The binder covered a patch of the E3 ubiquitin-protein ligase RBBP6 where two helical segments lie beside short strands and their neighbouring loops. This surface offered acidic side chains, exposed hydrophobic ones, and backbone groups available for hydrogen bonding. The binder was a nanobody, numbered here sequentially along its chain, as is the target. All structures and binding effects described below were computed, and none was measured.

Target sequence: GPLGSEDDPIPDELLCLICKDIMTDAVVIPCCGNSYCDECIRTALLESDEHTCPTCHQNDVSPDALIANKFLRQAVNNFKNETGYTKRLRKQ

Starting nanobody: QVQLVESGGGSVQPGGSLRLSCVVSGYTSSVFGVGWFRQVPGKGLEWVSGIYLSDGSTYYADSVKGRFTISQDNAKNTVYLQMNSLKPEDTAMYYCAAFGRYYSSGPQRTYWGKGTQVTVSS

This is the structural model for those sequences.
Amino acid sequence: GPLGSEDDPIPDELLCLICKDIMTDAVVIPCCGNSYCDECIRTALLESDEHTCPTCHQNDVSPDALIANKFLRQAVNNFKNETGYTKRLRKQ
Amino acid sequence: QVQLVESGGGSVQPGGSLRLSCVVSGYTSSVFGVGWFRQVPGKGLEWVSGIYLSDGSTYYADSVKGRFTISQDNAKNTVYLQMNSLKPEDTAMYYCAAFGRYYSSGPQRTYWGKGTQVTVSS
Repeated sequence: GPLGSEDDPIPDELLCLICKDIMTDAVVIPCCGNSYCDECIRTALLESDEHTCPTCHQNDVSPDALIANKFLRQAVNNFKNETGYTKRLRKQ
Repeated sequence: QVQLVESGGGSVQPGGSLRLSCVVSGYTSSVFGVGWFRQVPGKGLEWVSGIYLSDGSTYYADSVKGRFTISQDNAKNTVYLQMNSLKPEDTAMYYCAAFGRYYSSGPQRTYWGKGTQVTVSS
């Protein structure tokens, strides 16, 4: 139907800037208030020598300070339920 | 720029009620959701409730379902949290949060108020 199409674009507010796909287990970073997939932002912080936020560039951001964004998690679930969207697997 | 001002906190006995208000101003057209978080000293922020502004859908943490009600008054750009049957465990600093975007097509960003204290004690 018109609301359930798999071709519906993902609303930009539900996209993780790191993986460029719908957020999984959304968390808020405390330094600037951006949200990402939990795994994406943890990996980015740990791969950075100074644990640097990829958006605002503040150093020494601990993964333990990430805040679960359960509102966004529910908004993502609603989008998936209404549209049938499934997160794409990486292809060769 | 989005700004949030909370009010309505205070002290109440167990079983009492309070109504929190959150006035959202600035670039409110970029805001798609508003929520409440709370923080007990020595613990992290805990999400309490949220409302998706376009369709009015409401969501609650399990610990507050049936006791708290989130609502909006679009004419006043205000979101309310009605808190009934308050317990000592509800004692916390309550923060309003707006979920919006940097710009019309950018990634989402969370904006925070400065908080309002709720204290439930004999």

At the start, binder residues F32, W47, Y52, Y59 and F99 surrounded the target's helical F71, and framework L45 lay against target I67. The nanobody's CDR3 loop reached target E13 and hydrogen-bonded to target C32, G33 and S35. Each variant was compared with the parent, the best design up to that point.

The variant Y59M+Y102F was predicted to bind worse than the starting design. In CDR2, methionine kept the tyrosine's contacts with target F71 and Q74, while CDR3 position 102 had no lasting contact with either side chain. Framework F37 even gained contact with target I67. These contacts did not explain the decline, and the parent was kept.

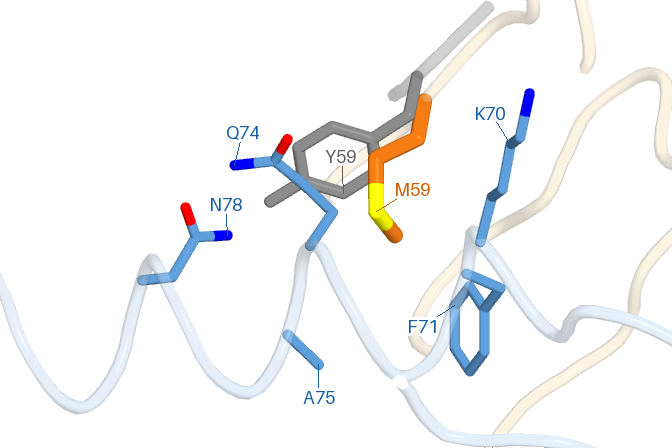
Y59M near target F71, Q74 and N78, with the old side chain gray, the new one orange and target residues blue. Only one of the repeated predictions is pictured each time, with dashes for its possible hydrogen bonds; some don't hold up in repeat predictions, and the text doesn't count them.

Y102L+R109Y, both in CDR3, was predicted to be very harmful, and the variant could not be placed reliably on the target. Binder R109 had donated a hydrogen bond to the backbone of target C32, whereas Y102 had no steady partner. Losing that bond may have mattered, but the two substitutions could not be separated.

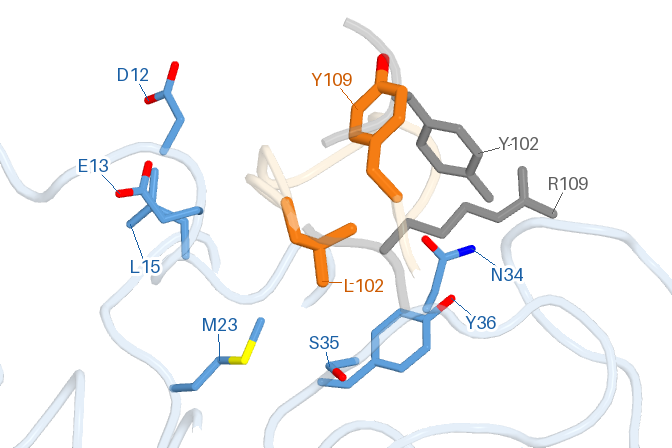
R109Y and Y102L laid onto the parent's pose, near target D12, E13, N34 and S35.

With Y52I alone, the nanobody was predicted to bind much worse. The CDR2 tyrosine had rested against target F71, and the isoleucine variant had no dependable binding position. In this parent, a shorter, branched side chain apparently could not stand in for the ring.

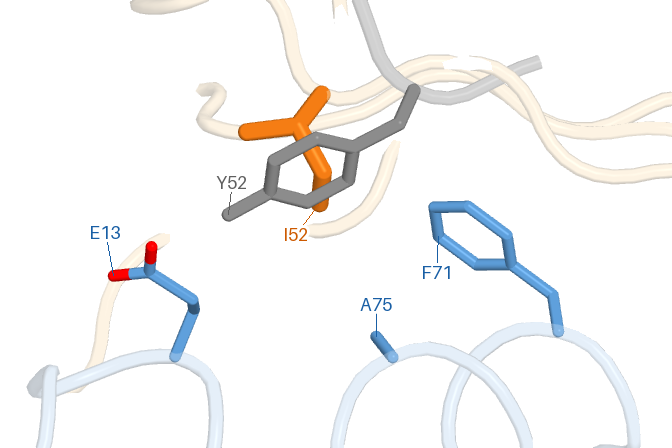
Y52I beside target E13, F71 and A75.

Q108V was predicted to be helpful, and this variant became the parent. The CDR3 glutamine had contacted target E13 and hydrogen-bonded to S35. Valine kept the E13 contact, nestled against target M23 and S35, and formed a backbone-to-backbone hydrogen bond with S35. Binder Y52 also reached target A75. Valine is compact and favors an extended backbone, which probably suited pairing with the target's strand.

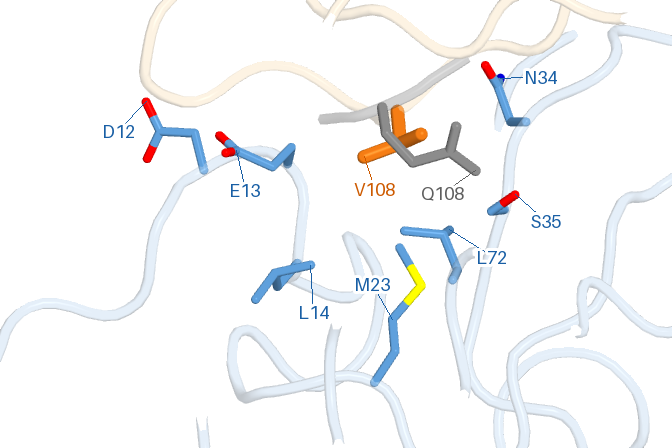
Q108V among target E13, M23, S35 and L72.

The Y52G variant was predicted to bind worse and was set aside. In the new parent, the tyrosine hydrogen-bonded to target E13 and lay against F71 and A75, but glycine only grazed F71. Binder V108 gained contact with target L72, which seemingly did not make up for removing an entire side chain.

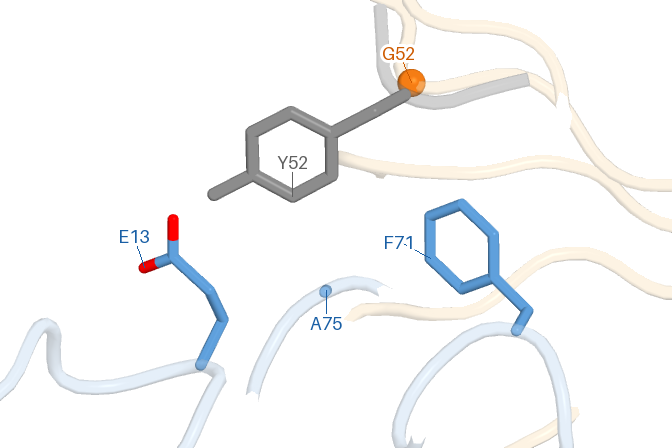
Y52G with target E13, F71 and A75.

For P107I+T110N, the prediction was much worse binding, with no trustworthy pose. Both positions belonged to the CDR3 stretch running along the target's strands. Proline had sat against target L17 and N34, and threonine had hydrogen-bonded to the backbone of target G33. Either substitution could have disturbed the shape this stretch needed.

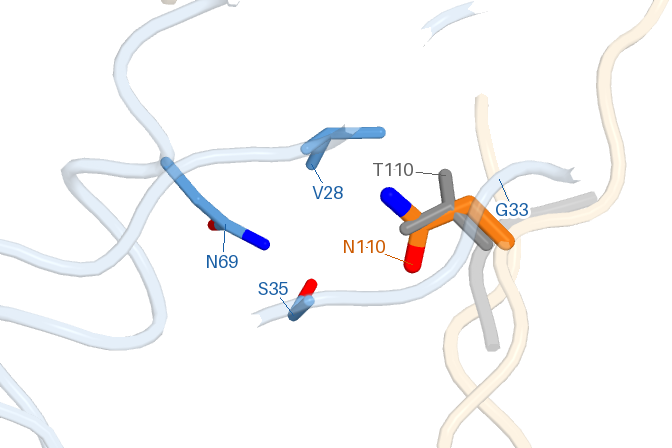
T110N near target V28, G33, S35 and N69.

G33N+S104T+P107L was predicted to be strongly harmful, leaving the binding position unresolved. In the parent, the binder's CDR1 G33 only skimmed target F71, and CDR3 S104 only skimmed target D12. Of the three, P107 had the most substantial contacts, with target L17 and N34. That made its loss a reasonable suspect, although asparagine might also have crowded the space beside F71.

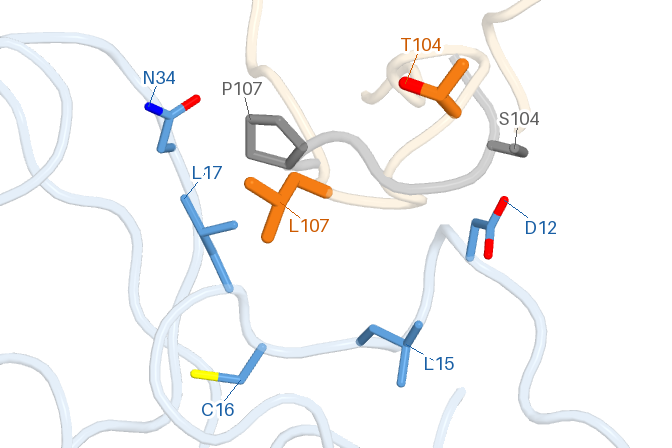
P107L and S104T laid onto the parent's pose, near target D12, L17 and N34.

The single CDR3 substitution F99I was predicted to bind far worse. Phenylalanine had contacted target N69 and F71, whereas isoleucine contacted F71 and L72, and binder V108 lost its side-on packing with target S35. Hydrophobicity alone was therefore not enough in the model. The flat ring probably fitted beside F71 in a way that also supported the rest of CDR3.

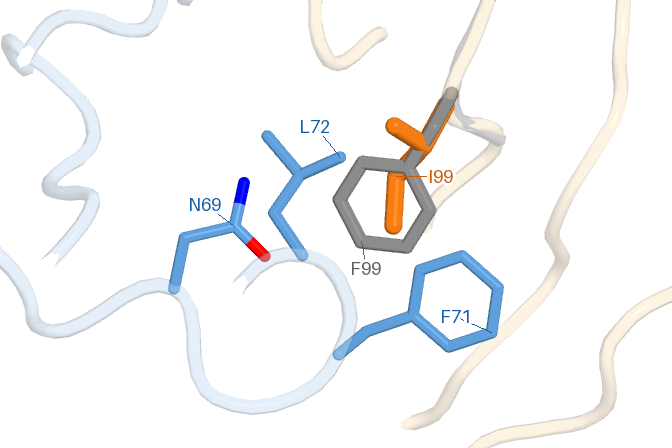
F99I beside target N69, F71 and L72.

F32G+Y59G+S105T was predicted to be very harmful, and no credible complex emerged. Binder F32, in CDR1, had covered target E13, F71 and L72, and Y59 had covered F71 and Q74. CDR3 S105 had no regular partner. Stripping two rings from around F71 was the likeliest cause, though neither was tested alone.

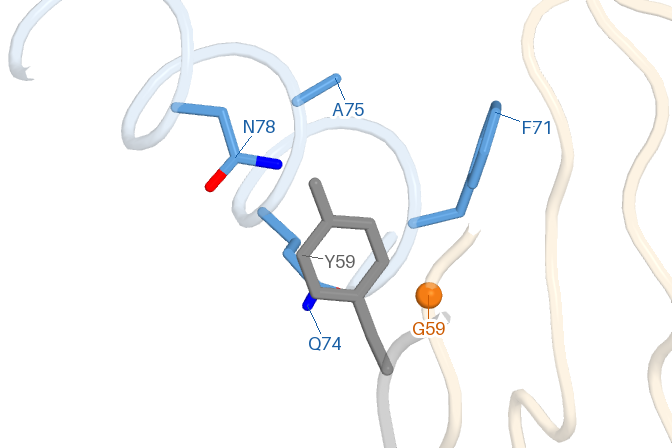
Y59G near target F71, Q74, A75 and N78.

Y102G+G106R was predicted to bind better, and both CDR3 substitutions were carried forward. Neither position had made steady contact before, and afterwards G102 merely brushed target D12 and R106 brushed L17. The clearer changes lay elsewhere. Binder Y59 gained a hydrogen bond to target N78 and P107 reached Y36, while F99 lost contact with N69 and R101 with D12. Relocating a glycine may have let the loop settle differently.

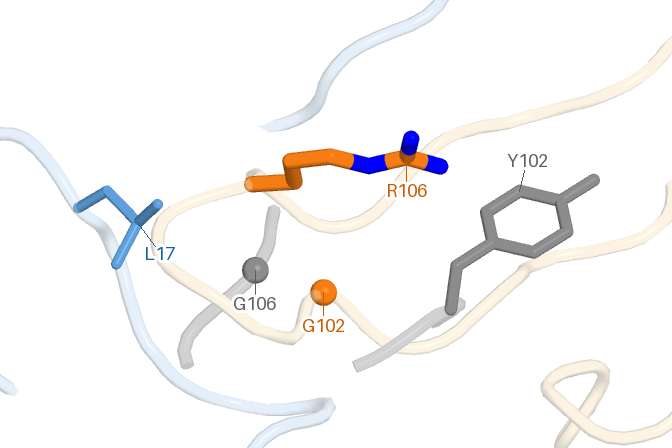
G106R and Y102G, with target L17.

The combination Y52I+S105D was predicted to bind much worse. Isoleucine retained contact with target F71 but gave up the tyrosine's contacts with E13 and A75, including the hydrogen bond to E13. Position 105 stayed at the fringe of target L17 as either serine or aspartate. The visible losses thus pointed to position 52, and the parent stood.

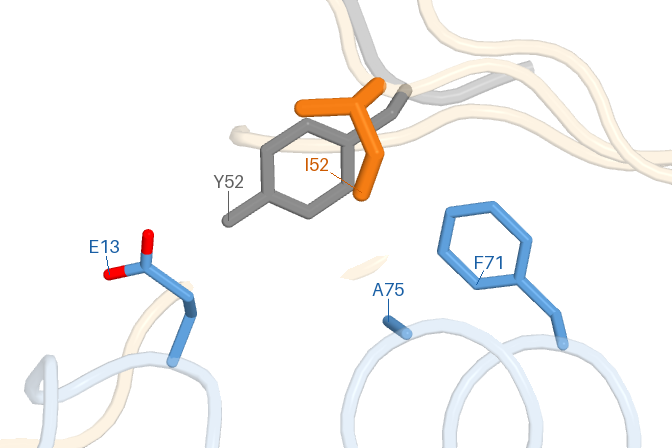
Y52I shown against target E13, F71 and A75.

F32Q+Y52S was likewise predicted to be highly harmful, with no reliable placement. Both binder rings had bridged target E13 and F71, with F32 also touching L72 and Y52 touching A75. Smaller polar side chains would presumably have covered this largely hydrophobic surface poorly.

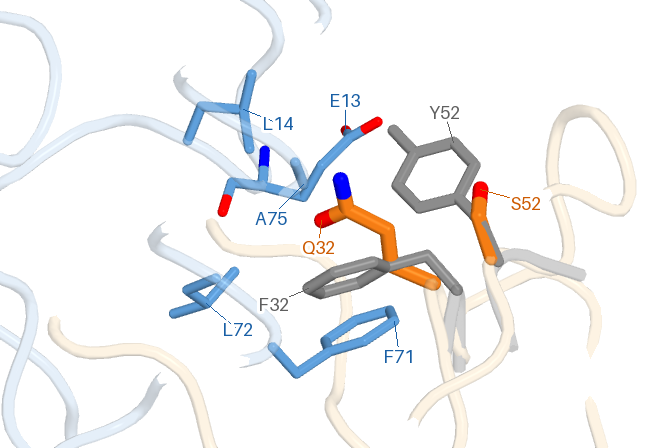
F32Q and Y52S laid onto the parent's pose, near target E13, F71, L72 and A75.

With F32W+P107L, binding was predicted to be far worse, and the pose was again uncertain. Tryptophan may have been too large for the space F32 filled among target E13, F71 and L72. Alternatively, leucine may have failed to replace a proline that by now contacted target L17, N34, Y36 and T55. Proline restricts the backbone in a way leucine cannot.

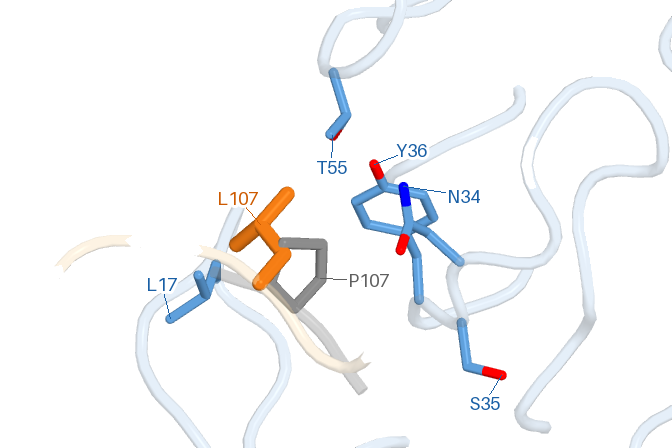
P107L laid onto the parent's pose, near target L17, N34, Y36 and T55.

V34M+Y103S+S105D was predicted to be helpful, making this variant the parent. The binder's CDR1 M34 came lightly against target F71, and CDR3 S103 against L17, where the old residues had no steady contact. D105 remained marginal. Meanwhile, binder R101 lost packing with target E13, V108 lost packing with S35, and T110 lost one hydrogen bond to G33. The contacts offered no clear explanation for the gain.

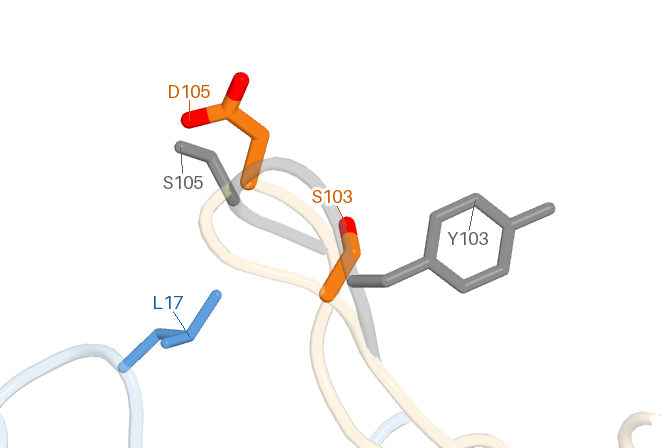
Y103S and S105D near target L17.

Y52E+D105T+R109L was predicted to bind far worse. Glutamate still touched target F71 and added a hydrogen bond to N78, but it put a negative charge near the acidic E13. Position 105 stayed peripheral. Leucine lost the arginine's hydrogen bond to target C32 and only skirted C32, G33 and N34. Binder T110 regained its bond to target G33 but left V28, and R101 returned to E13. The new charge or the missing arginine could each have been responsible.

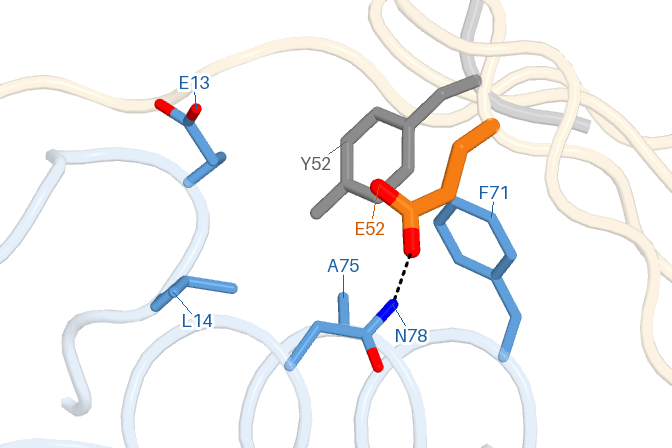
Y52E among target E13, F71, A75 and N78.

On its own, V108F was predicted to be very harmful. Valine had fitted against target E13 and M23 while pairing its backbone with S35. Phenylalanine did neither and made only glancing contact with target C32 and N34. Its binder neighbour P107 lost target L17, N34 and Y36, although R101 gained contact with E13. The ring was probably too bulky for this site and displaced the loop.

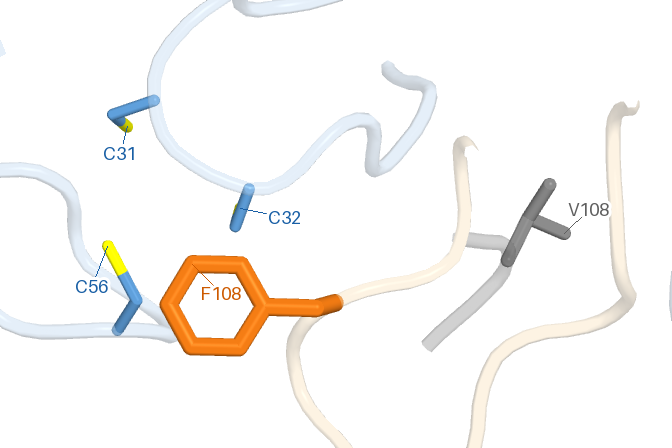
V108F with the parent laid onto the variant's pose, near target C31, C32 and C56.

Y52I+G102A was predicted to bind better and became the parent. In this background the tyrosine's only steady contact was target F71, which isoleucine preserved. Where glycine had just brushed target D12, alanine lay against D12 and E13 and hydrogen-bonded to E13 through its backbone. Binder R101 lost its salt bridge to E13, V108 exchanged target M23 for L72, and R109 gained contact with G33.

Y52I had appeared in two variants predicted to bind much worse, so its effect seemed to depend on its surroundings. Alanine's new grip on E13 may have made the tyrosine dispensable, but neither substitution was tried alone in this parent.

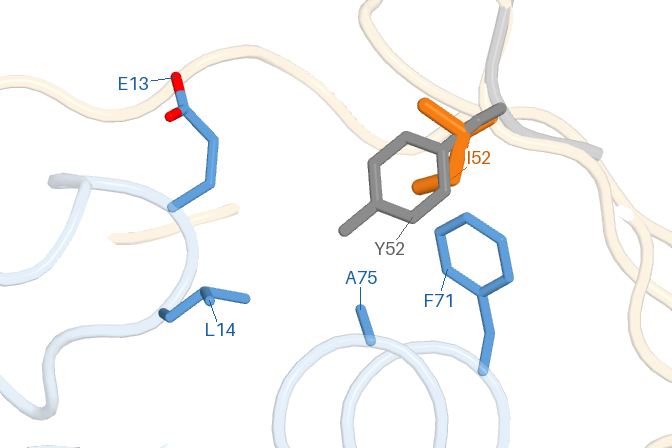
Y52I alongside target E13, L14, F71 and A75.

S104H was predicted to be harmless, with binding about unchanged, and the parent was retained. Serine and histidine both made only slight contact with target D12 and L17. This CDR3 position probably lay far enough out to accept a larger side chain without gaining from it.

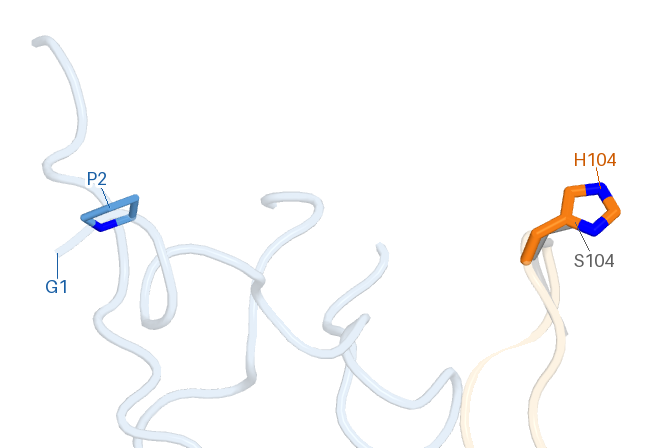
S104H with target G1 and P2.

G50Y+V108S was predicted to bind much worse, and the model could not settle on a pose. The binder's CDR2 G50 lay just within reach of target F71, where a tyrosine may have had no room. Serine also removed the hydrophobic side chain that V108 had set against target E13 and L72, next to its backbone bond with S35. Either could account for the result.

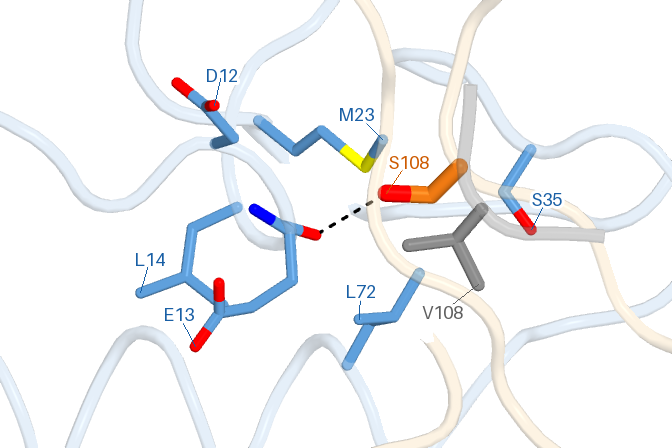
V108S among target E13, M23, S35 and L72.

The best design overall came from the Y52I+G102A variant. Relative to the start it carried V34M+Y52I+Y102A+Y103S+S105D+G106R+Q108V, and it was predicted to bind far better, with a confidently modelled interface.

Final nanobody: QVQLVESGGGSVQPGGSLRLSCVVSGYTSSVFGMGWFRQVPGKGLEWVSGIILSDGSTYYADSVKGRFTISQDNAKNTVYLQMNSLKPEDTAMYYCAAFGRASSDRPVRTYWGKGTQVTVSS

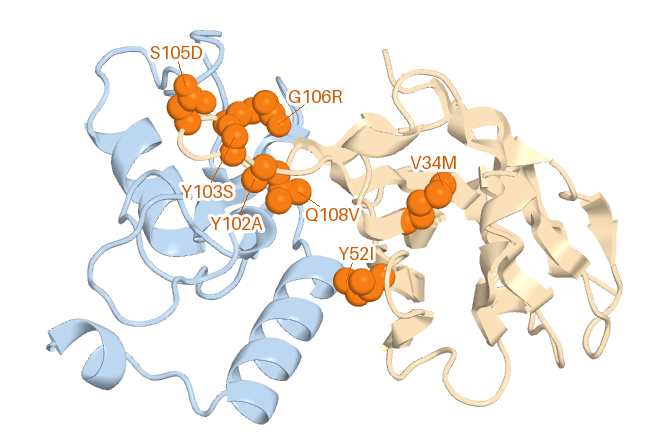
The final complex, with the target pale blue, the binder pale orange and side chains that differ from the start as orange spheres.

The predictions favored a hydrophobic enclosure around target F71, built from binder F32, W47, I52, Y59 and F99, with framework F37 and L45 covering target I67. Position 99 preferred its aromatic ring to isoleucine. Position 52 accepted isoleucine only in a later background that included A102, a small residue whose backbone bonded to target E13.

Along the target's strands, the predictions favored proline at binder position 107, compact hydrophobic valine at 108, arginine at 109 and threonine at 110. Together these covered target L17, V28, N34 and Y36 and hydrogen-bonded to the backbone at C32, G33 and S35. Support was most direct for valine, since the others were changed only in combinations. Binder positions 103 to 106 made little contact and appeared more tolerant. The changes to avoid, on these predictions, were a bulky ring at 108, removal of side chains around target F71, and substitutions that pulled CDR3 away from its backbone pairing with the target.